# Substitutions in a nanobody against a DUF1257 protein

The target is a DUF1257 domain-containing protein from a marine sediment metagenome, and the sequence shown may be just one domain of it. The site spans a helix, a neighboring strand and nearby loops. The binder is a 125-residue nanobody.

Target sequence: MSHYTSVKTKIYEDATLIEVLKEMGYEVSYETNMNNSWGGNRRVNFQIVIPNSDNIGFVRKAGERNFSMVVDWFGVKGVSRREFLPKVMREYSKRIVYRQARAMGYRVEQHVNKKDNSIRMVLRKR

Starting nanobody: QVQLQESGGGLVQAGGSLRLSCAASGRTSSTFAIGWFRQAPGKEREFVATIVLDAGITYYTDSVKGRFTISRDNAKNTVYLQMNSLKPDDTAVYYCAADVSSTASSDIEASMDYWGQGTQVTVSS

Structure prediction before any mutation:
Amino acid sequence: MSHYTSVKTKIYEDATLIEVLKEMGYEVSYETNMNNSWGGNRRVNFQIVIPNSDNIGFVRKAGERNFSMVVDWFGVKGVSRREFLPKVMREYSKRIVYRQARAMGYRVEQHVNKKDNSIRMVLRKR
Amino acid sequence: QVQLQESGGGLVQAGGSLRLSCAASGRTSSTFAIGWFRQAPGKEREFVATIVLDAGITYYTDSVKGRFTISRDNAKNTVYLQMNSLKPDDTAVYYCAADVSSTASSDIEASMDYWGQGTQVTVSS
């Protein structure tokens, strides 16, 4: 029996999510069947391929606006359960904020707090 | 649907402080960001500060840098704007707004889907 969990996210833009995953160094597969090492299966829109590990998938179900992450953490190796989704959300959100700021004609000054990885941005008019 | 209610406005002397609250209710689980905007008499509404709820990103307009801090209460659906070192130029109606779209196709204000009624902040010299 697999231990797949599904975690709802606030990620809407599939292209932005895929860009983030690739920039984080992951290979993205569009194979819709995701199998774990215990014979479990989930259908996904795409998944990241993790060497010598079960994969992590992303799915937007019919009628749902945002992606969910689908994962069996017992089978995942080399990827931090605690840190993975928070990092994906930070990088996704940075891209959204930068593009919104650019649409307003603003420059962005970014400051990262090393203790908690929080990001403070200051938006300046040209 | 998200409903937003501001509170904490009032009259304060220059150099003083206020804390605004934005209480969110309804279908808040899909909210990407909550922001504060302000409108002074005879001026266009302007961006003040935004927090991206799940990403730990805060961002501010330059004129409030170092004086204002946006934060959230994880146990409640409430976002705060701590306003320190207030100046007469900070006098405005302050609005909170919620972005449930999480897209990059529009500017910050246009990305906001739901708005509160506003709370008056008046800073006297």
């Amino acid at each position: 029996m697999s231990h797949y969990t599904s975690v709802k996210t606030k990620i809407y833009e599939d292209a932005t999510l895929i860009e983030v995953l690739k920039e984080m160094g992951y290979e993205v597969s569009y194979e819709t069947n995701m199998n774990n090492s215990w014979g479990g299966n989930r259908r996904v829109n795409f998944q990241i391929v993790i060497p010598n590990s079960d994969n992590i998938g992303f799915v937007r179900k019919a009628g749902e606006r945002n992606f969910s992450m689908v994962v069996d953490w017992f089978g995942v190796k080399g990827v931090s359960r605690r840190e993975f989704l928070p990092k994906v959300m930070r990088e996704y959100s940075k891209r959204i904020v930068y593009r919104q700021a650019r649409a307003m004609g603003y420059r962005v000054e970014q400051h990262v707090n090393k203790k908690d990885n929080s990001i403070r941005m200051v938006l300046r008019k040209r | 649907q998200v409903q937003l209610q501001e509170s904490g406005g009032g009259l304060v002397q220059a150099g003083g402080s206020l804390r605004l609250s934005c209480a969110a209710s309804g279908r808040t689980s899909s909210t990407f960001a909550i922001g504060w905007f302000r409108q002074a008499p005879g001026k266009e509404r302007e961006f003040v500060a935004t927090i991206v709820l799940d990403a730990g990103i805060t961002y501010y307009t330059d004129s409030v840098k170092g004086r204002f801090t946006i934060s959230r209460d994880n146990a409640k659906n409430t976002v705060y704007l701590q306003m320190n070192s207030l100046k007469p130029d900070d006098t405005a109606v302050y609005y909170c707004a919620a972005d449930v779209s999480s897209t990059a196709s529009s500017d910050i204000e246009a990305s906001m889907d739901y708005w509160g009624q506003g709370t008056q902040v008046t800073v006297s010299s």

Numbering runs sequentially along each chain and follows no antibody scheme. All structures and binding effects here were computed, and none is an experimental finding.

In the starting model, CDR2 and the adjoining framework paired with the strand from target Ile119 to Leu123. CDR1 lay near target Lys10, and CDR3 reached the loop around target Tyr12 and the helix around target Gln100. Each round modified the best design so far and was compared with it.

## Round 1: p.Ile57His/p.Ser111Asn

Binder Ile57 in CDR2 sat between helix and strand, against target Ser93, Lys94, Ile119 and Met121. Binder Ser111 in CDR3 only grazed target Gln100.

The pair was strongly disfavored by the calculation and was dropped. The variant could not be placed reliably on the target. A polar ring probably suited this partly hydrophobic groove poorly, although the asparagine may have contributed.

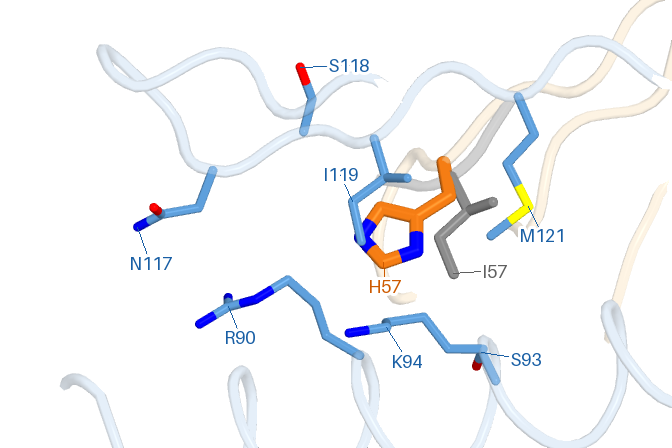
p.Ile57His laid onto the earlier pose near target Ser93, Lys94, Ile119 and Met121, with the old side chain gray, the new one orange and target residues blue. In every panel, a dashed line is a polar contact in that particular model; the discussion ignores those that don't recur across predictions.

## Round 2: p.Phe32Tyr/p.Ala55Val

Binder Phe32 in CDR1 rested on target Ser93 and Ile96. Binder Ala55 in CDR2 fell just short of target Met89, Arg90 and Ser93.

This variant was a better predicted binder, and both substitutions were carried forward. Tyr32 no longer met target Ile96 but hydrogen-bonded to target Ser93, while Val55 reached target Met89 and Arg90. Elsewhere, binder Lys65 gained a salt bridge to target Glu109. Either the added hydroxyl or the fuller contact with the helix could explain the gain.

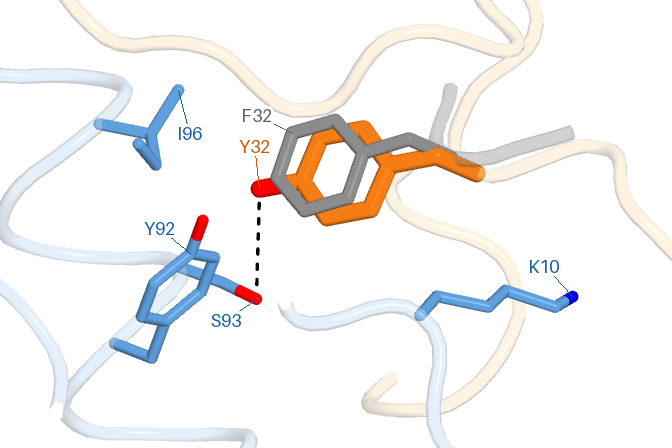
p.Phe32Tyr beside target Lys10, Tyr92, Ser93 and Ile96.

## Round 3: p.Tyr32Leu/p.Asp107Gly

Binder Tyr32 leaned on target Ser93 and hydrogen-bonded to it, and binder Asp107 in CDR3 touched target Met104.

The combination ranked far worse, so it was set aside. The model found no dependable binding arrangement. Leucine lacks both the ring and the hydroxyl, and glycine may have loosened CDR3, so either could have been responsible.

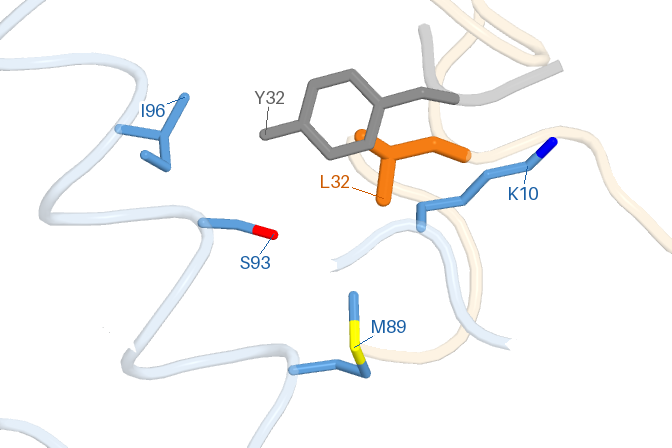
p.Tyr32Leu with target Lys10, Met89, Ser93 and Ile96.

## Round 4: p.Asp54Trp/p.Ile57Leu

Binder Asp54 in CDR2 formed a salt bridge with target Lys10. Binder Ile57 still occupied the groove between helix and strand.

These substitutions were predicted to be very damaging and were not kept. Trp54 touched target Thr9, Lys10 and Met89 but could not supply the charge pairing. Leu57 lost target Ile119, and the backbone hydrogen bond from binder Thr31 to target Lys10 disappeared. The extra aromatic surface apparently could not make up for these losses.

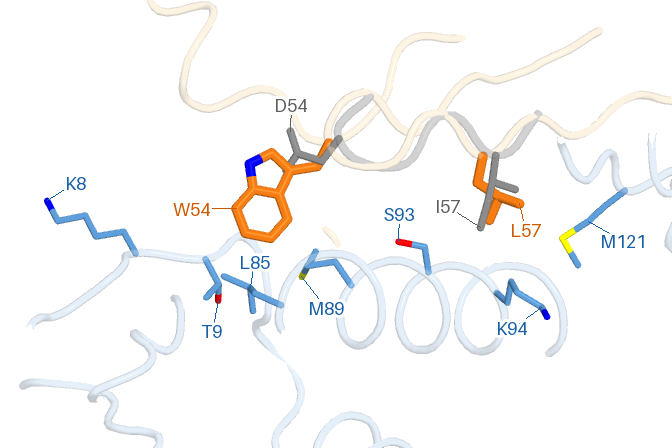
p.Asp54Trp/p.Ile57Leu among target Thr9, Met89, Ser93, Lys94 and Met121.

## Round 5: p.Thr103Arg/p.Ala104His

In CDR3, binder Thr103 lay against target Tyr12 and Glu13. Binder Ala104 hydrogen-bonded through its backbone to target Glu13 and touched target Ile96 and Arg99.

The new design was predicted to bind more tightly and became the best design so far. Arg103 stayed on target Tyr12. His104 contacted target Glu13, Tyr92 and Ile96, with a backbone hydrogen bond to target Arg99, and binder Ser105 gained one to target Gln100. Histidine plausibly filled the space between the target's loop and helix better than alanine, though its effect was not separated from the arginine's.

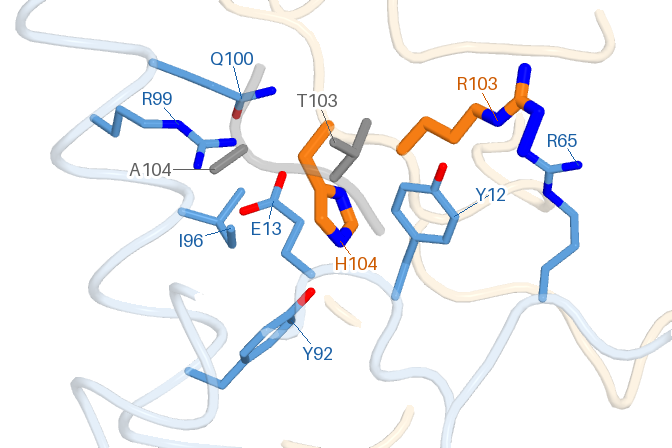
p.Thr103Arg/p.Ala104His near target Tyr12, Glu13, Tyr92, Ile96 and Arg99, with the old binder laid onto the new pose.

## Round 6: p.Asp54Thr/p.Ile57Leu

Binder Asp54 still paired with target Lys10, while binder Ile57 now touched target Arg90, Ser93, Ile119 and Met121.

The result was a much poorer predicted binder, and it was discarded. Neither Thr54 nor Leu57 held a consistent contact with the target. As in round 4, removing the charge and moving the branch point of residue 57 came together, so their costs could not be told apart.

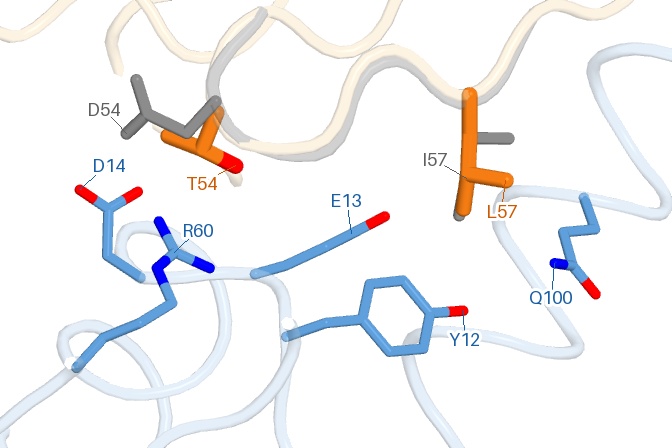
p.Asp54Thr/p.Ile57Leu with target Tyr12, Glu13, Asp14, Arg60 and Gln100, the old binder laid onto the new pose.

## Round 7: p.His104Val/p.Ser106Thr

Binder His104 spanned target Glu13, Tyr92 and Ile96. Nearby in CDR3, binder Ser106 skimmed target Gln100, Ala103 and Met104.

The calculation disfavored this pair, and it went no further. Val104 touched only the helix, at target Ile96, Arg99 and Gln100, while Thr106 reached target Ala103. Losing the link to target Glu13 may have mattered, as may the loss of the hydrogen bond between binder Tyr32 and target Ser93.

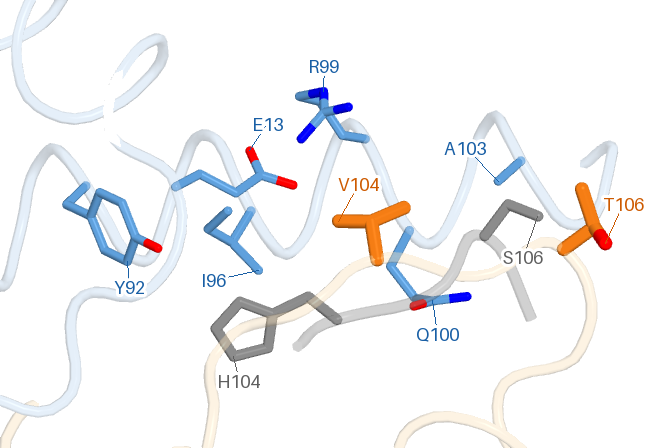
p.His104Val/p.Ser106Thr beside target Glu13, Ile96, Arg99, Gln100 and Ala103.

## Round 8: p.Arg103Gly/p.His104Lys

Binder Arg103 rested on target Tyr12, and binder His104 bridged the target's loop and helix.

This variant ranked worse, leaving the round 5 design in place. Lys104 took over the contact with target Tyr12 but left the helix, and Gly103 offered only a backbone hydrogen bond to target Arg99. A flexible lysine next to glycine probably filled this space less well than the original pair.

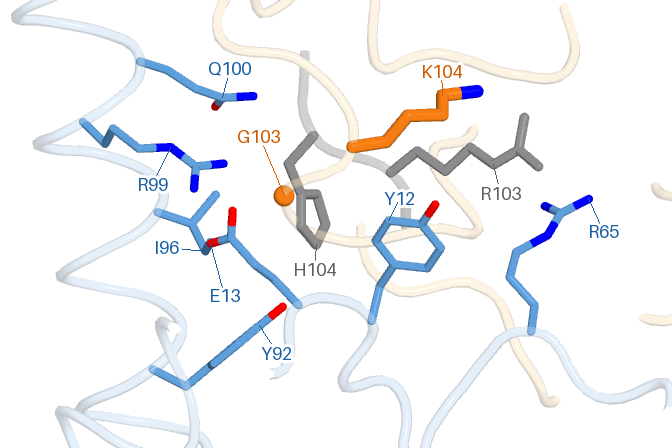
p.Arg103Gly/p.His104Lys around target Tyr12, Glu13, Tyr92, Ile96 and Arg99.

## Round 9: p.Arg103Ile/p.His104Phe

The same binder residues were changed again: Arg103 on target Tyr12, and His104 against target Glu13, Tyr92 and Ile96.

The hydrophobic pair was predicted to bind far more weakly and was dropped. Ile103 retained target Tyr12. Phe104 made a backbone hydrogen bond to target Glu13 and lay along target Arg99, Gln100 and Ala103. The contacts alone hardly explained so large a decline, but nonpolar side chains may be costly among these charged and polar neighbors.

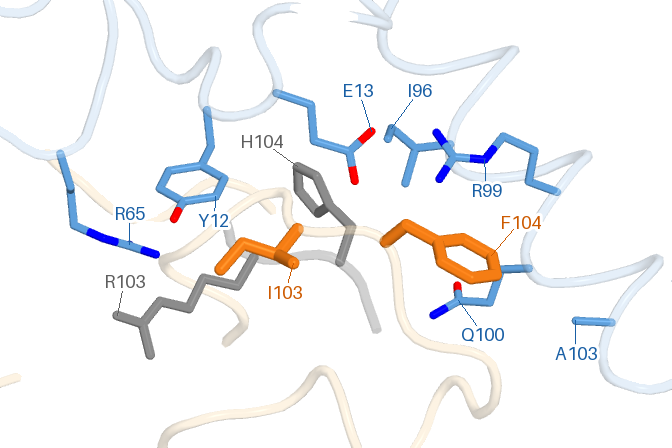
p.Arg103Ile/p.His104Phe near target Tyr12, Glu13, Arg99, Gln100 and Ala103.

## Round 10: p.Gly56Met/p.Asp99Gln

Binder Gly56 in CDR2 only brushed target Ile119 at this stage. Binder Asp99 in CDR3 had no lasting contact with the target.

The change was predicted to be advantageous, and both substitutions were retained. Met56 lay against target Ser118 and formed a backbone-to-backbone hydrogen bond with target Ile119, which may have secured the end of the paired strands. Gln99 stayed off the target, but binder Ser101 and Ser102 both gained contacts with target Tyr12, so an indirect effect on CDR3 was also possible.

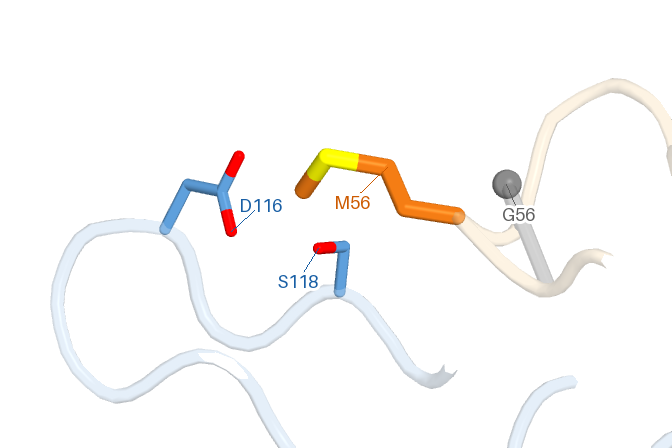
p.Gly56Met next to target Asp116 and Ser118.

## Round 11: p.Val100Trp/p.Ser106Trp

In CDR3, binder Val100 touched target Arg65, and binder Ser106 hovered at the edge of target Gln100, Ala103 and Met104.

The two tryptophans were predicted to be tolerated, with about the same ranking, and were not adopted. Trp100 lost its hold on target Arg65, and Trp106 remained marginal. Both positions seemed to have room for bulk without putting it to use.

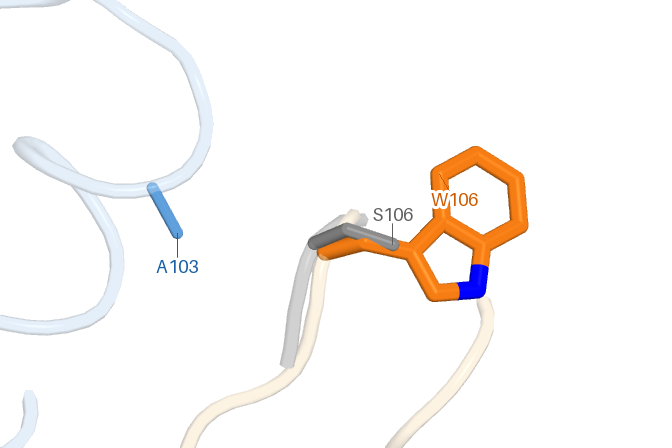
p.Ser106Trp near target Ala103.

## Round 12: p.Tyr59Lys/p.Ser101Thr

Binder Tyr59 in CDR2 covered target Val97, Met121 and Leu123. Binder Ser101 in CDR3 touched target Tyr12 and hydrogen-bonded to target Arg65.

The calculation strongly disfavored the variant, which was discarded. No trustworthy complex emerged. Replacing an aromatic ring with a charged chain over a hydrophobic patch was the likelier cause, although the threonine was not tested alone.

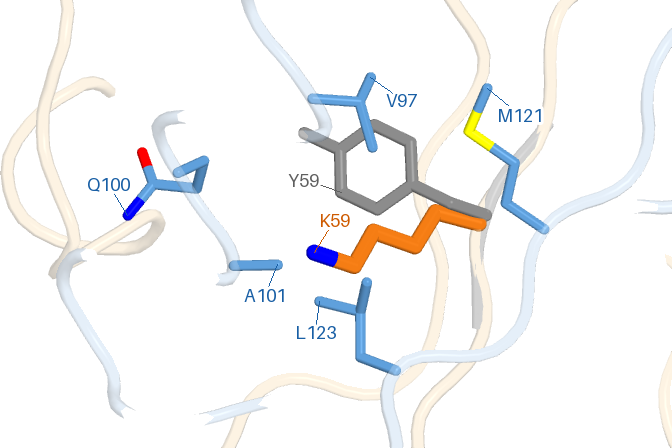
p.Tyr59Lys laid onto the earlier pose by target Val97, Met121 and Leu123.

## Round 13: p.Ser30Asp/p.His104Gln

Binder Ser30 in CDR1 made glancing contact with target Lys10. Binder His104 now hydrogen-bonded to target Glu13 through both backbone and side chain, and touched target Arg99 and Gln100.

This was a poorer predicted binder and was not kept. Asp30 formed no salt bridge with target Lys10. Gln104 preserved the backbone bond to target Glu13 but lost the side-chain bond and the contact with target Gln100. Polarity alone did not seem enough to replace histidine's ring.

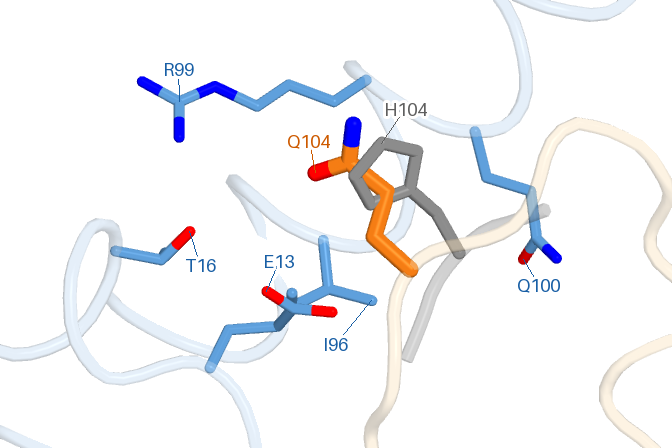
p.His104Gln with target Glu13, Ile96, Arg99 and Gln100.

## Round 14: p.Val52Leu/p.Ser105Gly

Binder Val52 in CDR2 was just within reach of target Ser93. Binder Ser105 in CDR3 made a backbone hydrogen bond to target Gln100.

The ranking was essentially unchanged, and the round 10 design stayed. Leu52 only grazed target Ser93 and Val97, while Gly105 kept the hydrogen bond. That bond needs no side chain, which probably explained the tolerance of glycine.

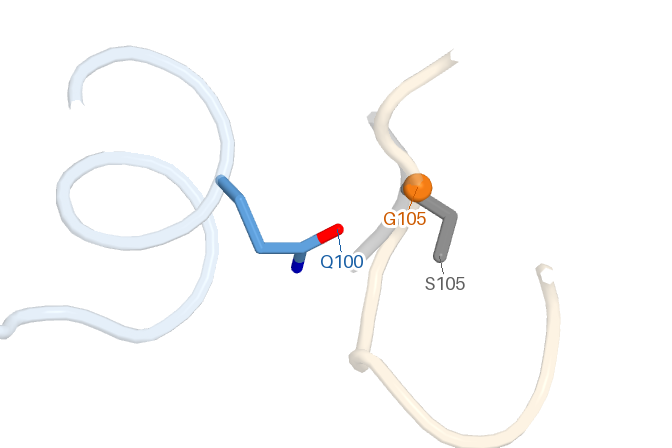
p.Ser105Gly beside target Gln100.

## Round 15: p.Tyr32Ile/p.Thr58Leu

Binder Tyr32 touched target Lys10 and Ser93, hydrogen-bonding to the latter. Binder Thr58 in CDR2 paired its backbone with target Ile119 and Met121.

The variant was predicted to bind more weakly and was set aside. Ile32 kept target Lys10 but lost Ser93. Leu58 preserved the strand pairing and touched target Arg120, which binder Tyr60 no longer did. Together with round 3, this suggested that an aliphatic residue was a poor replacement for Tyr32.

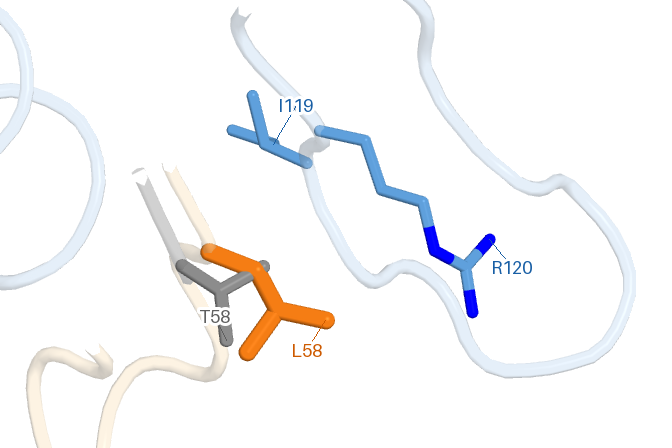
p.Thr58Leu alongside target Ile119 and Arg120.

## Round 16: p.Tyr59His/p.His104Gln

Binder Tyr59 lay over target Val97, Met121 and Leu123, and binder His104 engaged target Glu13, Arg99 and Gln100.

This pair ranked far worse and was dropped, with the model unable to settle on a placement. The same glutamine had accompanied a milder decline in round 13, which pointed to His59 as the added cost. Its smaller, more polar ring presumably covered the hydrophobic patch poorly.

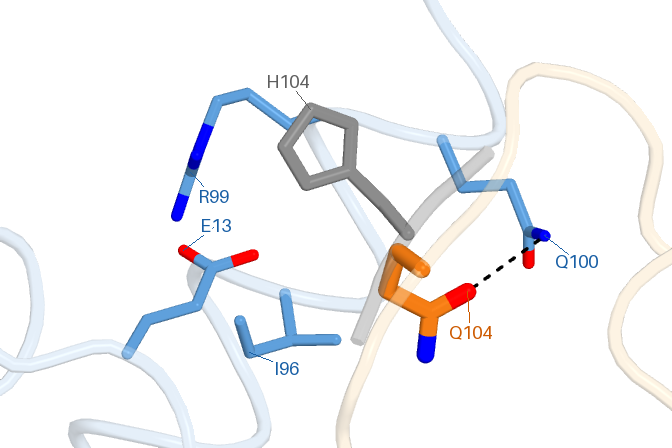
p.His104Gln among target Glu13, Ile96, Arg99 and Gln100.

## Round 17: p.Ile57Val/p.Ser111Thr

Binder Ile57 contacted target Ser93, Lys94 and Ile119, while binder Ser111 lay at the fringe of target Gln100.

Both substitutions together were predicted to be tolerated, with no clear gain, and were not carried forward. Val57 kept only target Ile119, and Thr111 remained peripheral. Valine shares isoleucine's beta branch, whereas leucine and histidine do not, so that shape may be what suits this position next to the paired strands.

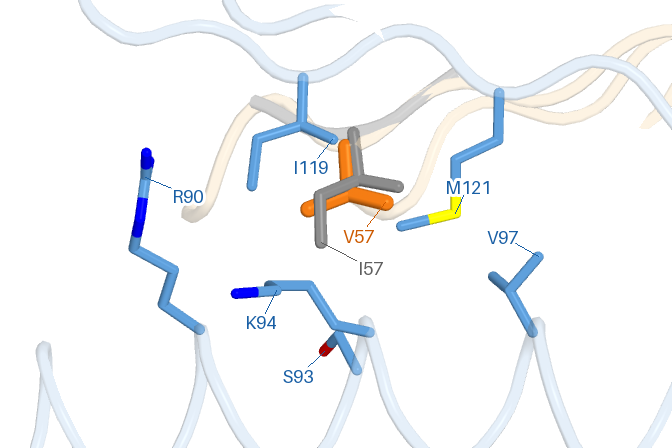
p.Ile57Val near target Ser93, Lys94, Ile119 and Met121.

## The resulting design

The best design overall came from round 10 and carried p.Phe32Tyr/p.Ala55Val/p.Gly56Met/p.Asp99Gln/p.Thr103Arg/p.Ala104His. It was a far better predicted binder than the starting nanobody, and its interface was modelled with confidence.

Final nanobody: QVQLQESGGGLVQAGGSLRLSCAASGRTSSTYAIGWFRQAPGKEREFVATIVLDVMITYYTDSVKGRFTISRDNAKNTVYLQMNSLKPDDTAVYYCAAQVSSRHSSDIEASMDYWGQGTQVTVSS

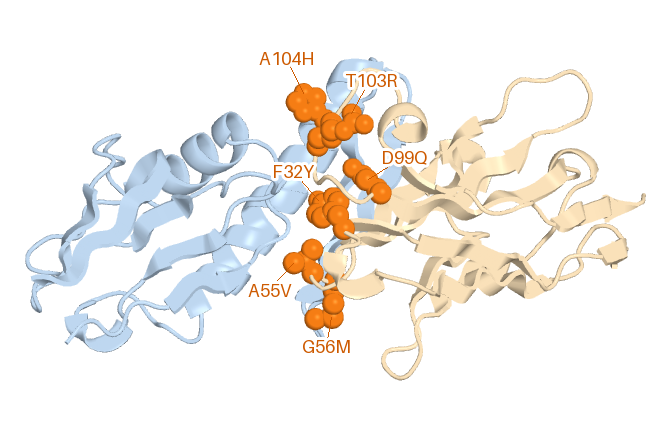
The final complex, with the target pale blue, the binder pale orange and side chains that differ from the start as orange spheres.

## What this target wants from a binder

The predictions favored an interface built on backbone pairing of binder residues 56, 58, 60 and 62 with the strand from target Ile119 to Leu123. Beside it, they favored a beta-branched hydrophobic residue at binder position 57 and tyrosine at 59, covering target Val97, Met121 and Leu123. Valine at 55 and methionine at 56 added contacts along the edge.

Polar contacts surrounded this core. The favored binder had Tyr32 hydrogen-bonded to target Ser93, with salt bridges from binder Asp54, Asp62, Lys65 and Asp113 to target Lys10, Arg124, Glu109 and Arg65, respectively. In CDR3, Arg103 lay on target Tyr12, and His104 linked target Glu13 to the helix better than any alternative tried appeared to.

The calculations argued against polar replacements at binder positions 57 and 59, leucine at 57, aliphatic residues at 32, loss of the charge at 54 and a hydrophobic pair at 103 and 104. Extra bulk at 52, 100 and 106 brought no predicted benefit. Because every round changed two residues, these preferences remain inferences, firmest where different variants at a position agreed.